The target is the bacterial small ribosomal subunit protein uS17.

Target sequence: MPKRILTGEVVSKSGSKTVKVKVTRRVPHPKYKKIVTLTKNYAAHDEKNQFNVGDKVRIQECRPLSATKRWEVLTAA

Starting nanobody, numbered sequentially along the chain: QVQLVESGGGLVQAGGSLRLSCAASGFTEPIWRMAWYRQAPGKEREWVAAISAASGSTKYADSVKGRFTISRDNAKNTVYLQMNSLKPEDTAVYYCYVMTERDYWGQGTQVTVSA

This is the structural model for those sequences.
């Protein structure tokens, strides 16, 4: 099964190498004529400490690093 | 069409300085992040510095902190890497990187630092 990749924005940092990433989806509501925004936060590992709050980032699914950290930031290339 | 053109590489003696430029053109998508990477012979490409397009916030790899400065000219969509106090271990091909909804790479510019 291919690992999932999500794009989001860093909203906070915890510890030296963990970022909280807000992923936003815009989906049509099945009963309304408008698009609704759904958000979810993911804890992701930033091994090189490359990102600050407000940065856009891609995260990839990985082996659980802790009970809540199942994602890591993708560094380019 | 999107183009990234690096310039400013060359040969310099240790302790010297170079300024790299990367001119970005042809983007129809918002630019999120611009960065410099480098690859020395026989080594993996490594991140050097980055700048957020929205905030102007900068980050540097530990190996270059205090010596390199990334900056951006928003009017020209050009990113710069000022490299001071250069060391032989800074010798590498330097690549410009631009993050939008897609990833874009330049072709690279050679920097050689002689002892």

All structures and binding effects described here, however plausible, are computed predictions rather than measurements.

K59S is likely, relative to the starting nanobody, to be beneficial for predicted binding. The CDR2 lysine hydrogen-bonds to target N49 and lies against Q50 and N52, but it also holds a positive charge near target K13. Serine removes that charge and bonds to the target's Q50 backbone, as binder R33 now does too. Relief of repulsion may outweigh the lost contacts, and this mutant becomes the current lead.

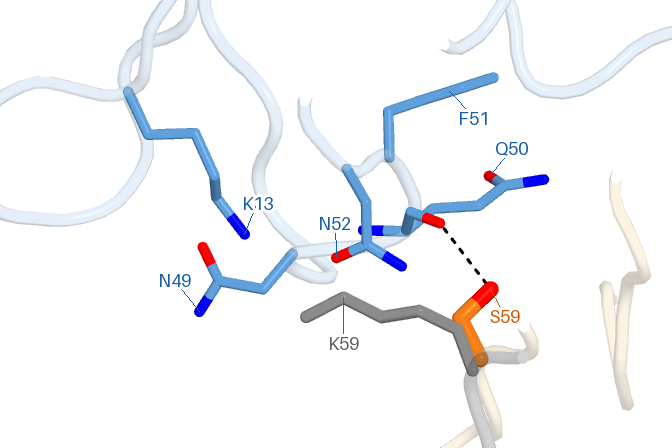
K59S with target K13, N49, Q50, F51 and N52, showing the old side chain in gray, the new one in orange and the target's residues in blue. Dashes in these pictures mark polar contacts in a single prediction; a bond that most other predictions lack is treated as absent in the text.

What M99E does, in the model, is reduce binding. The CDR3 methionine rests against target K56, V57 and R58. Glutamate trades this for a salt bridge with R58, while binder R33 loses its bridge to target D55. Covering this surface seems to matter more than pairing with its charge, so methionine stays.

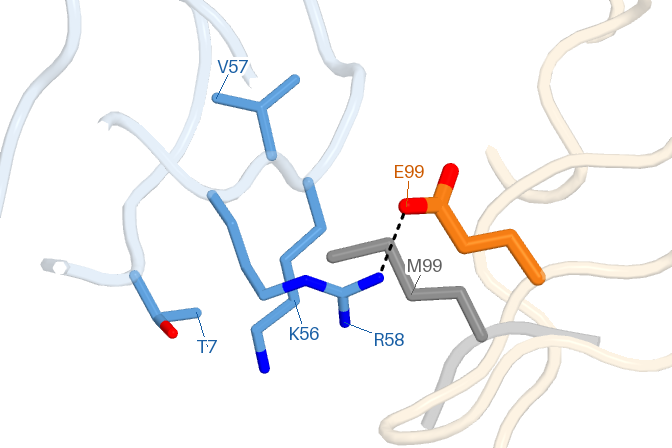
M99E with target T7, K56, V57 and R58.

Swapping in S59K/M99I is predicted to leave the nanobody a much weaker binder. The mutant cannot be placed reliably on the target, so its contacts offer no explanation. Restoring lysine undoes the earlier gain, and branched isoleucine may fit poorly where flexible methionine lay, but their shares are uncertain.

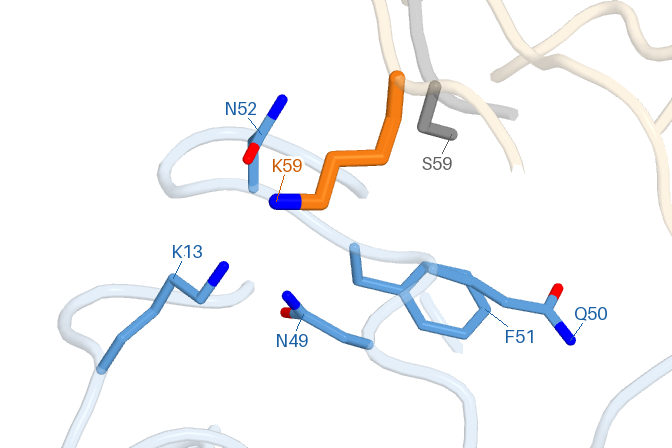
The S59K mutation with target K13, N49, Q50, F51 and N52.

For A54S, the computed effect on binding is neutral. Neither alanine nor serine keeps a lasting contact with the target from this CDR2 position, so the added hydroxyl apparently has no partner. The current lead is unchanged.

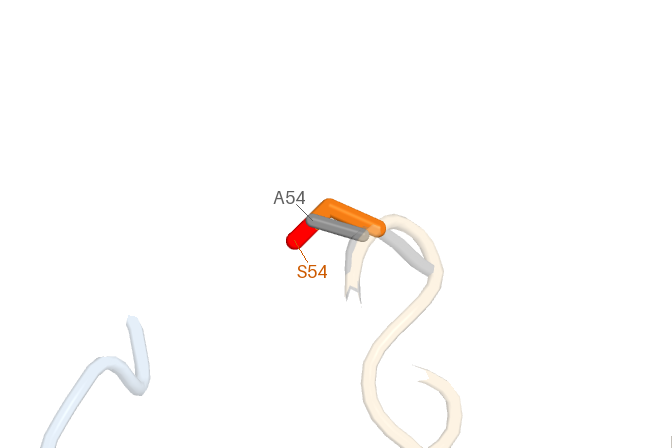
A54S, with no target residue near enough to be drawn.

There is reason to expect that S57E/D103E makes binding weaker. In the current lead, S57 of CDR2 hydrogen-bonds to target N52, and D103 of CDR3 forms a salt bridge with target R58. The longer glutamates could disturb either pairing, but the mutant's placement is too uncertain to tell, and it is set aside.

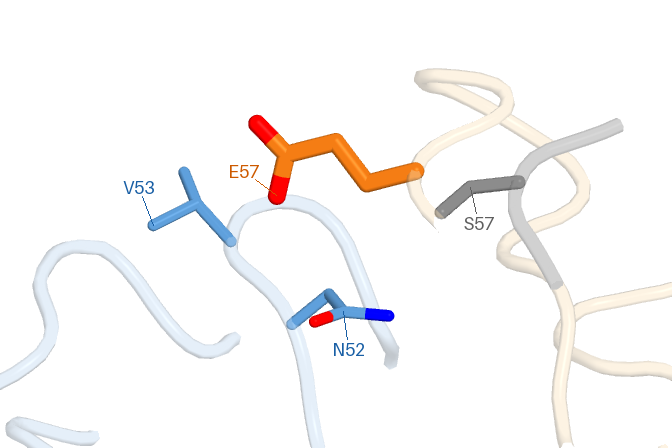
The S57E mutation with target N52 and V53.

R33K/R102E is likely, compared with the current lead, to be detrimental to modelled binding. In CDR1, lysine keeps the arginine's contact with target F51 but loses its bond to the Q50 backbone and its salt bridge with D55. Binder M99 also comes away from the target. Position 102 in CDR3 only grazes target R58 with either charge, which makes R33K the more obvious suspect, although it is not tested alone.

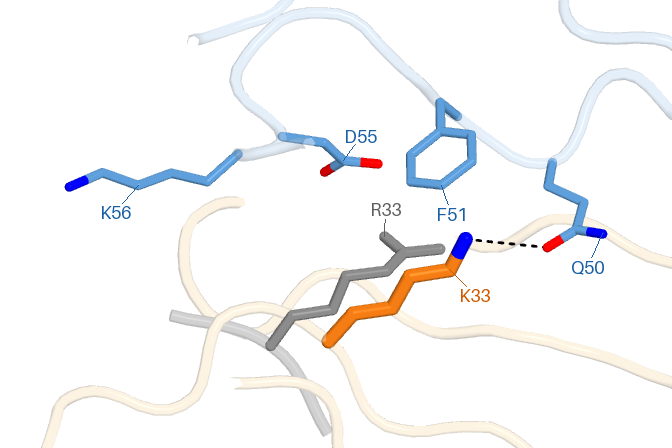
The R33K mutation with target Q50, F51, D55 and K56.

In essence, T100Q lowers predicted binding. This CDR3 residue bonds to target R58 through its backbone, which glutamine does equally well. The cost may be indirect: although some contacts appear elsewhere, binder S57 lets go of target N52 and binder M99 leaves target K56. Threonine is retained.

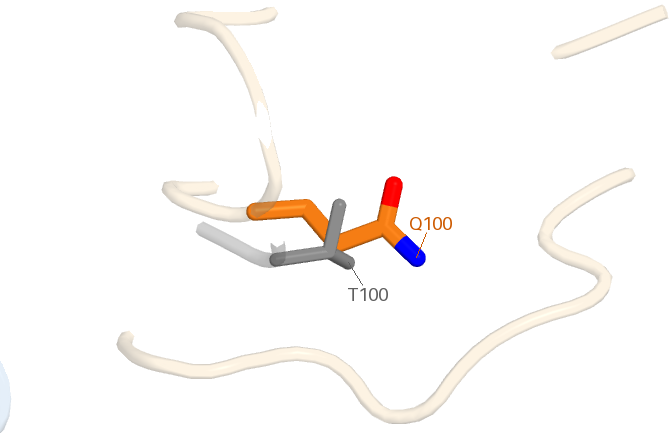
T100Q, with no target residue near enough to be drawn.

Introducing S57Y/M99Y is expected to leave the nanobody a stronger binder. Where serine only bonded to target N52, binder Y57 spreads across Q50, F51 and N52 and hydrogen-bonds to the N49 backbone. Binder Y99 gives up target K56 but lies against F51, V57, R58 and T75, bonding to the backbones of R58 and L74. A broad ring with a polar tip plausibly suits these patches, where nonpolar surface adjoins exposed backbone.

Several polar contacts are lost, including the bridge from binder R33 to target D55, which now bonds to binder S52. Neither tyrosine can claim the gain alone, and both enter the current lead.

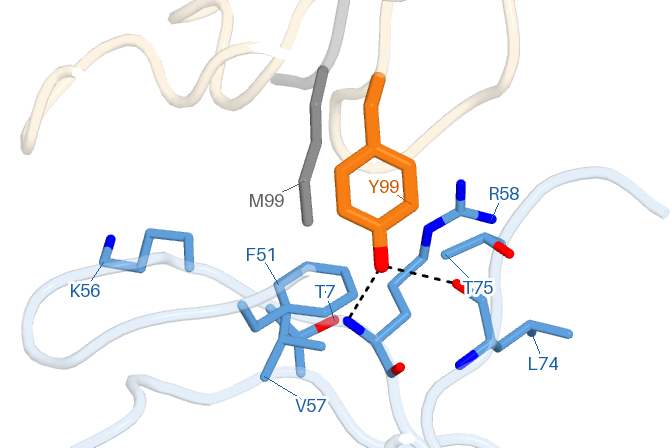
The M99Y mutation with target T7, F51, K56, V57, R58, L74 and T75.

The predicted effect of P30E on binding is neutral. The CDR1 proline makes no persistent contact, whereas glutamate forms a salt bridge with target K56. An exposed ion pair may barely repay the water it displaces, and the mutation is not kept.

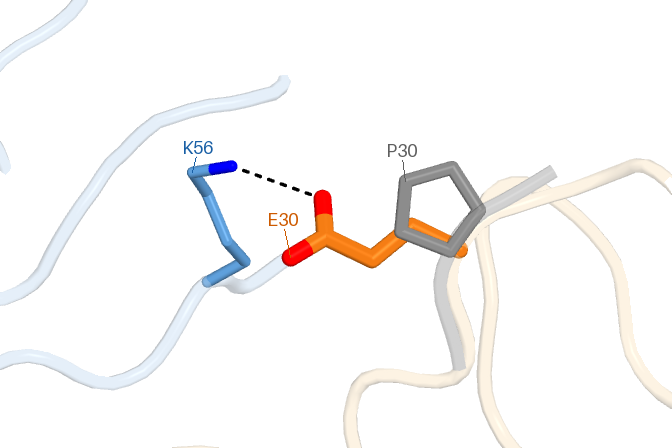
P30E with target K56.

The modelling gives reason to expect that Y97N makes binding stronger. The tyrosine at the base of CDR3 leans on target A76, while asparagine hardly reaches it, and binder R33 also loses some packing against target Q50. These contacts do not explain the gain, though less bulk might help the loop settle. N97 joins the current lead.

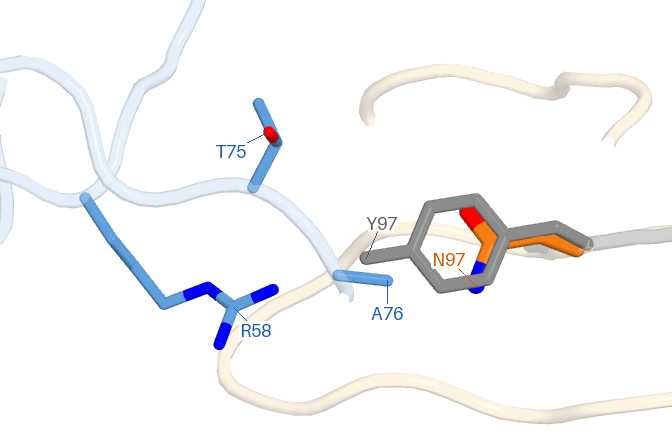
Y97N with target R58, T75 and A76.

S55Q/Y57E is likely, relative to the current lead, to be strongly detrimental to predicted binding. In CDR2, glutamine loses the hydrogen bond that S55 makes to target D55. Glutamate gives up the tyrosine's hold on target N49 through N52, merely brushing N52 and V53. Binder Y99 also slips off target T75. The loop seems to lose much of its grip, but the two mutations cannot be judged separately.

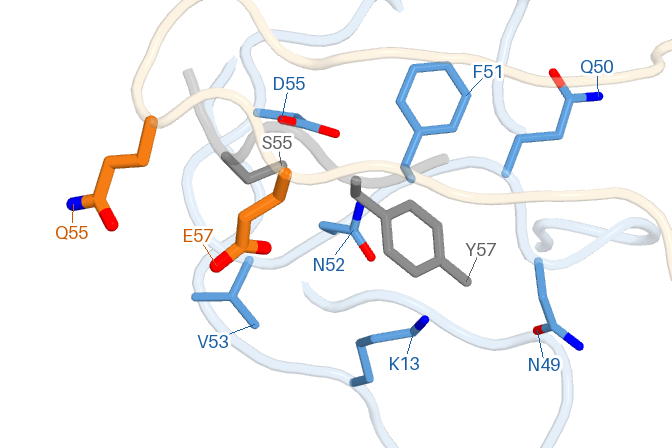
Y57E and S55Q with target K13, N49, Q50, F51, N52, V53 and D55.

What Y99L does, by prediction, is sharply reduce binding. Leucine retains only a faint contact with target R58, losing the tyrosine's broad packing and its bonds to the target backbone. Neighboring binder T100 loses its bond to R58 as well. This single mutation suggests that the site needs reach and hydrogen bonding as well as hydrophobicity.

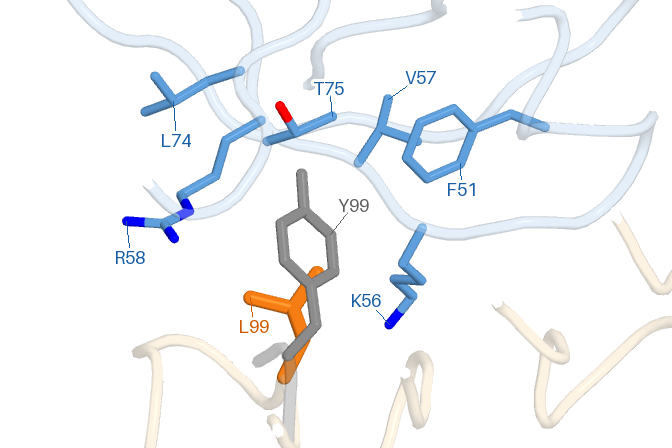
Y99L with target F51, K56, V57, R58, L74 and T75.

Swapping in Y99W/R102E should, according to the model, leave the nanobody a far weaker binder. Tryptophan covers target F51, R58, L74 and T75, but misses V57 and makes none of the tyrosine's backbone bonds. Binder position 102 again only skims target R58. The missing bonds are a plausible cause, yet R102E appears in both this and an earlier unfavorable pair and may contribute. Y99 and R102 stay.

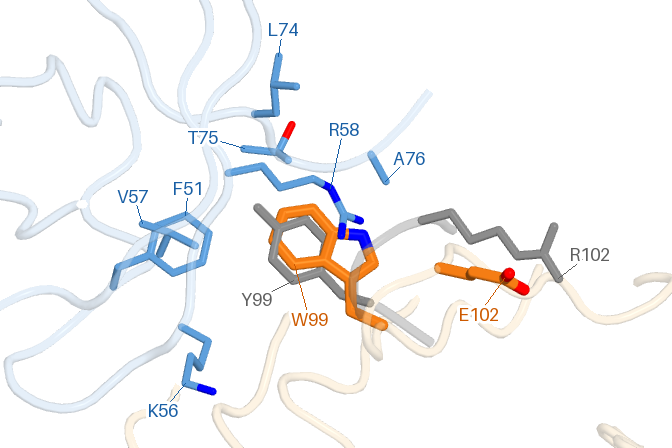
Y99W and R102E with target F51, K56, V57, R58, L74, T75 and A76.

For W32Y, the modelled effect on binding is neutral. Either CDR1 ring sits against target T7 and K56. Nearby changes, including a new bond from binder E101 to target T7 and lost contact between binder Y99 and target V57, bring no net benefit. Tryptophan remains.

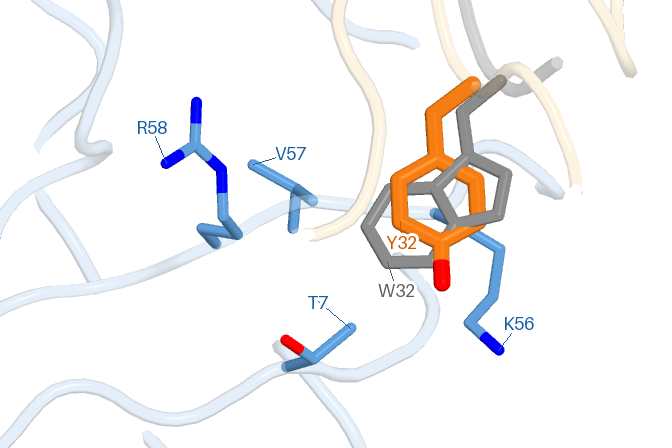
W32Y with target T7, K56, V57 and R58.

There is reason to expect that R33T makes binding much weaker. In the current lead, the arginine hydrogen-bonds to target Q50 and lies along F51. Threonine loses the bond and scarcely reaches the ring. Since the salt bridge to target D55 is already gone, arginine's value here probably lies in its length and hydrogen-bonding tip, consistent with the lysine mutant also losing contact with Q50.

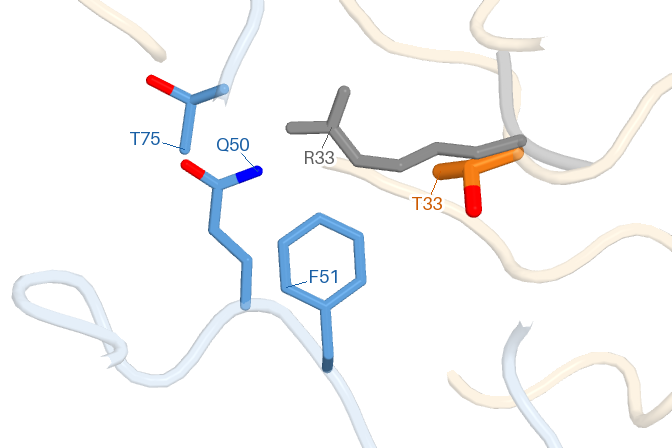
R33T with target Q50, F51 and T75.

A54T is likely, relative to the current lead, to be neutral for computed binding. Alanine now sits just within reach of target G54 and D55, and threonine adds a hydrogen bond to D55. Binder S52 and S55 already bond to that aspartate, so another donor may add little. Alanine is kept.

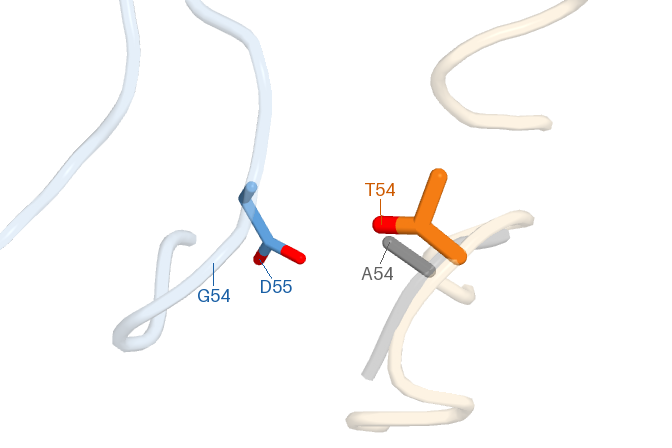
A54T with target G54 and D55.

The best design overall carries S57Y/K59S/Y97N/M99Y. It is predicted to bind far better than the starting nanobody, with moderate confidence in the modelled interface.

Final sequence: QVQLVESGGGLVQAGGSLRLSCAASGFTEPIWRMAWYRQAPGKEREWVAAISAASGYTSYADSVKGRFTISRDNAKNTVYLQMNSLKPEDTAVYYCNVYTERDYWGQGTQVTVSA

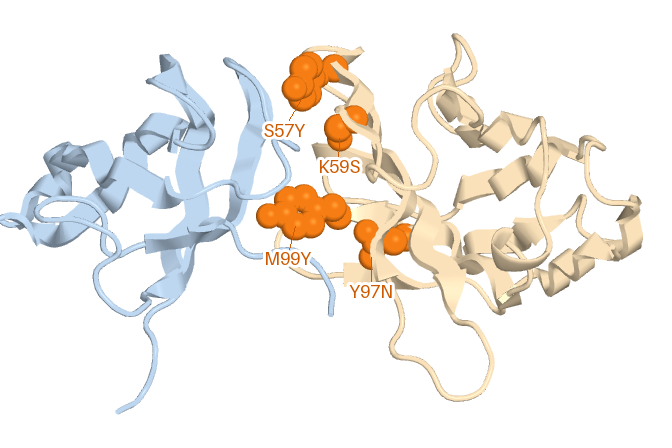
The whole final complex, with the target in pale blue, the binder in pale orange and the side chains that differ from the start as orange spheres.

For this target, the predictions favor side chains that combine broad contact with hydrogen bonding. Binder position 99 does best with tyrosine, spanning target F51, V57, R58 and T75 and bonding to the backbone. Position 33 favors arginine against target Q50 and F51, and the best design places another tyrosine at 57, along target N49 to N52. Serine is preferred to lysine at binder position 59, near target K13, asparagine to tyrosine at 97, and threonine to glutamine at 100.

Around this core, binder position 32 accepts tryptophan or tyrosine against target T7 and K56. Binder S52 and S55 supply hydroxyls to target D55, and binder D103 pairs with target R58. Framework Y37 and W105 meet target A76, and framework W47 meets target K48 and Q50, though these aromatics are never varied.

The predictions argue against shortening the side chain at binder position 33 or replacing the tyrosine at 99. Glutamate at 57 or 102 also deserves caution, although each appears only in double mutants. Extra polar contacts at the rim, as at binder positions 30 and 54, bring no predicted gain.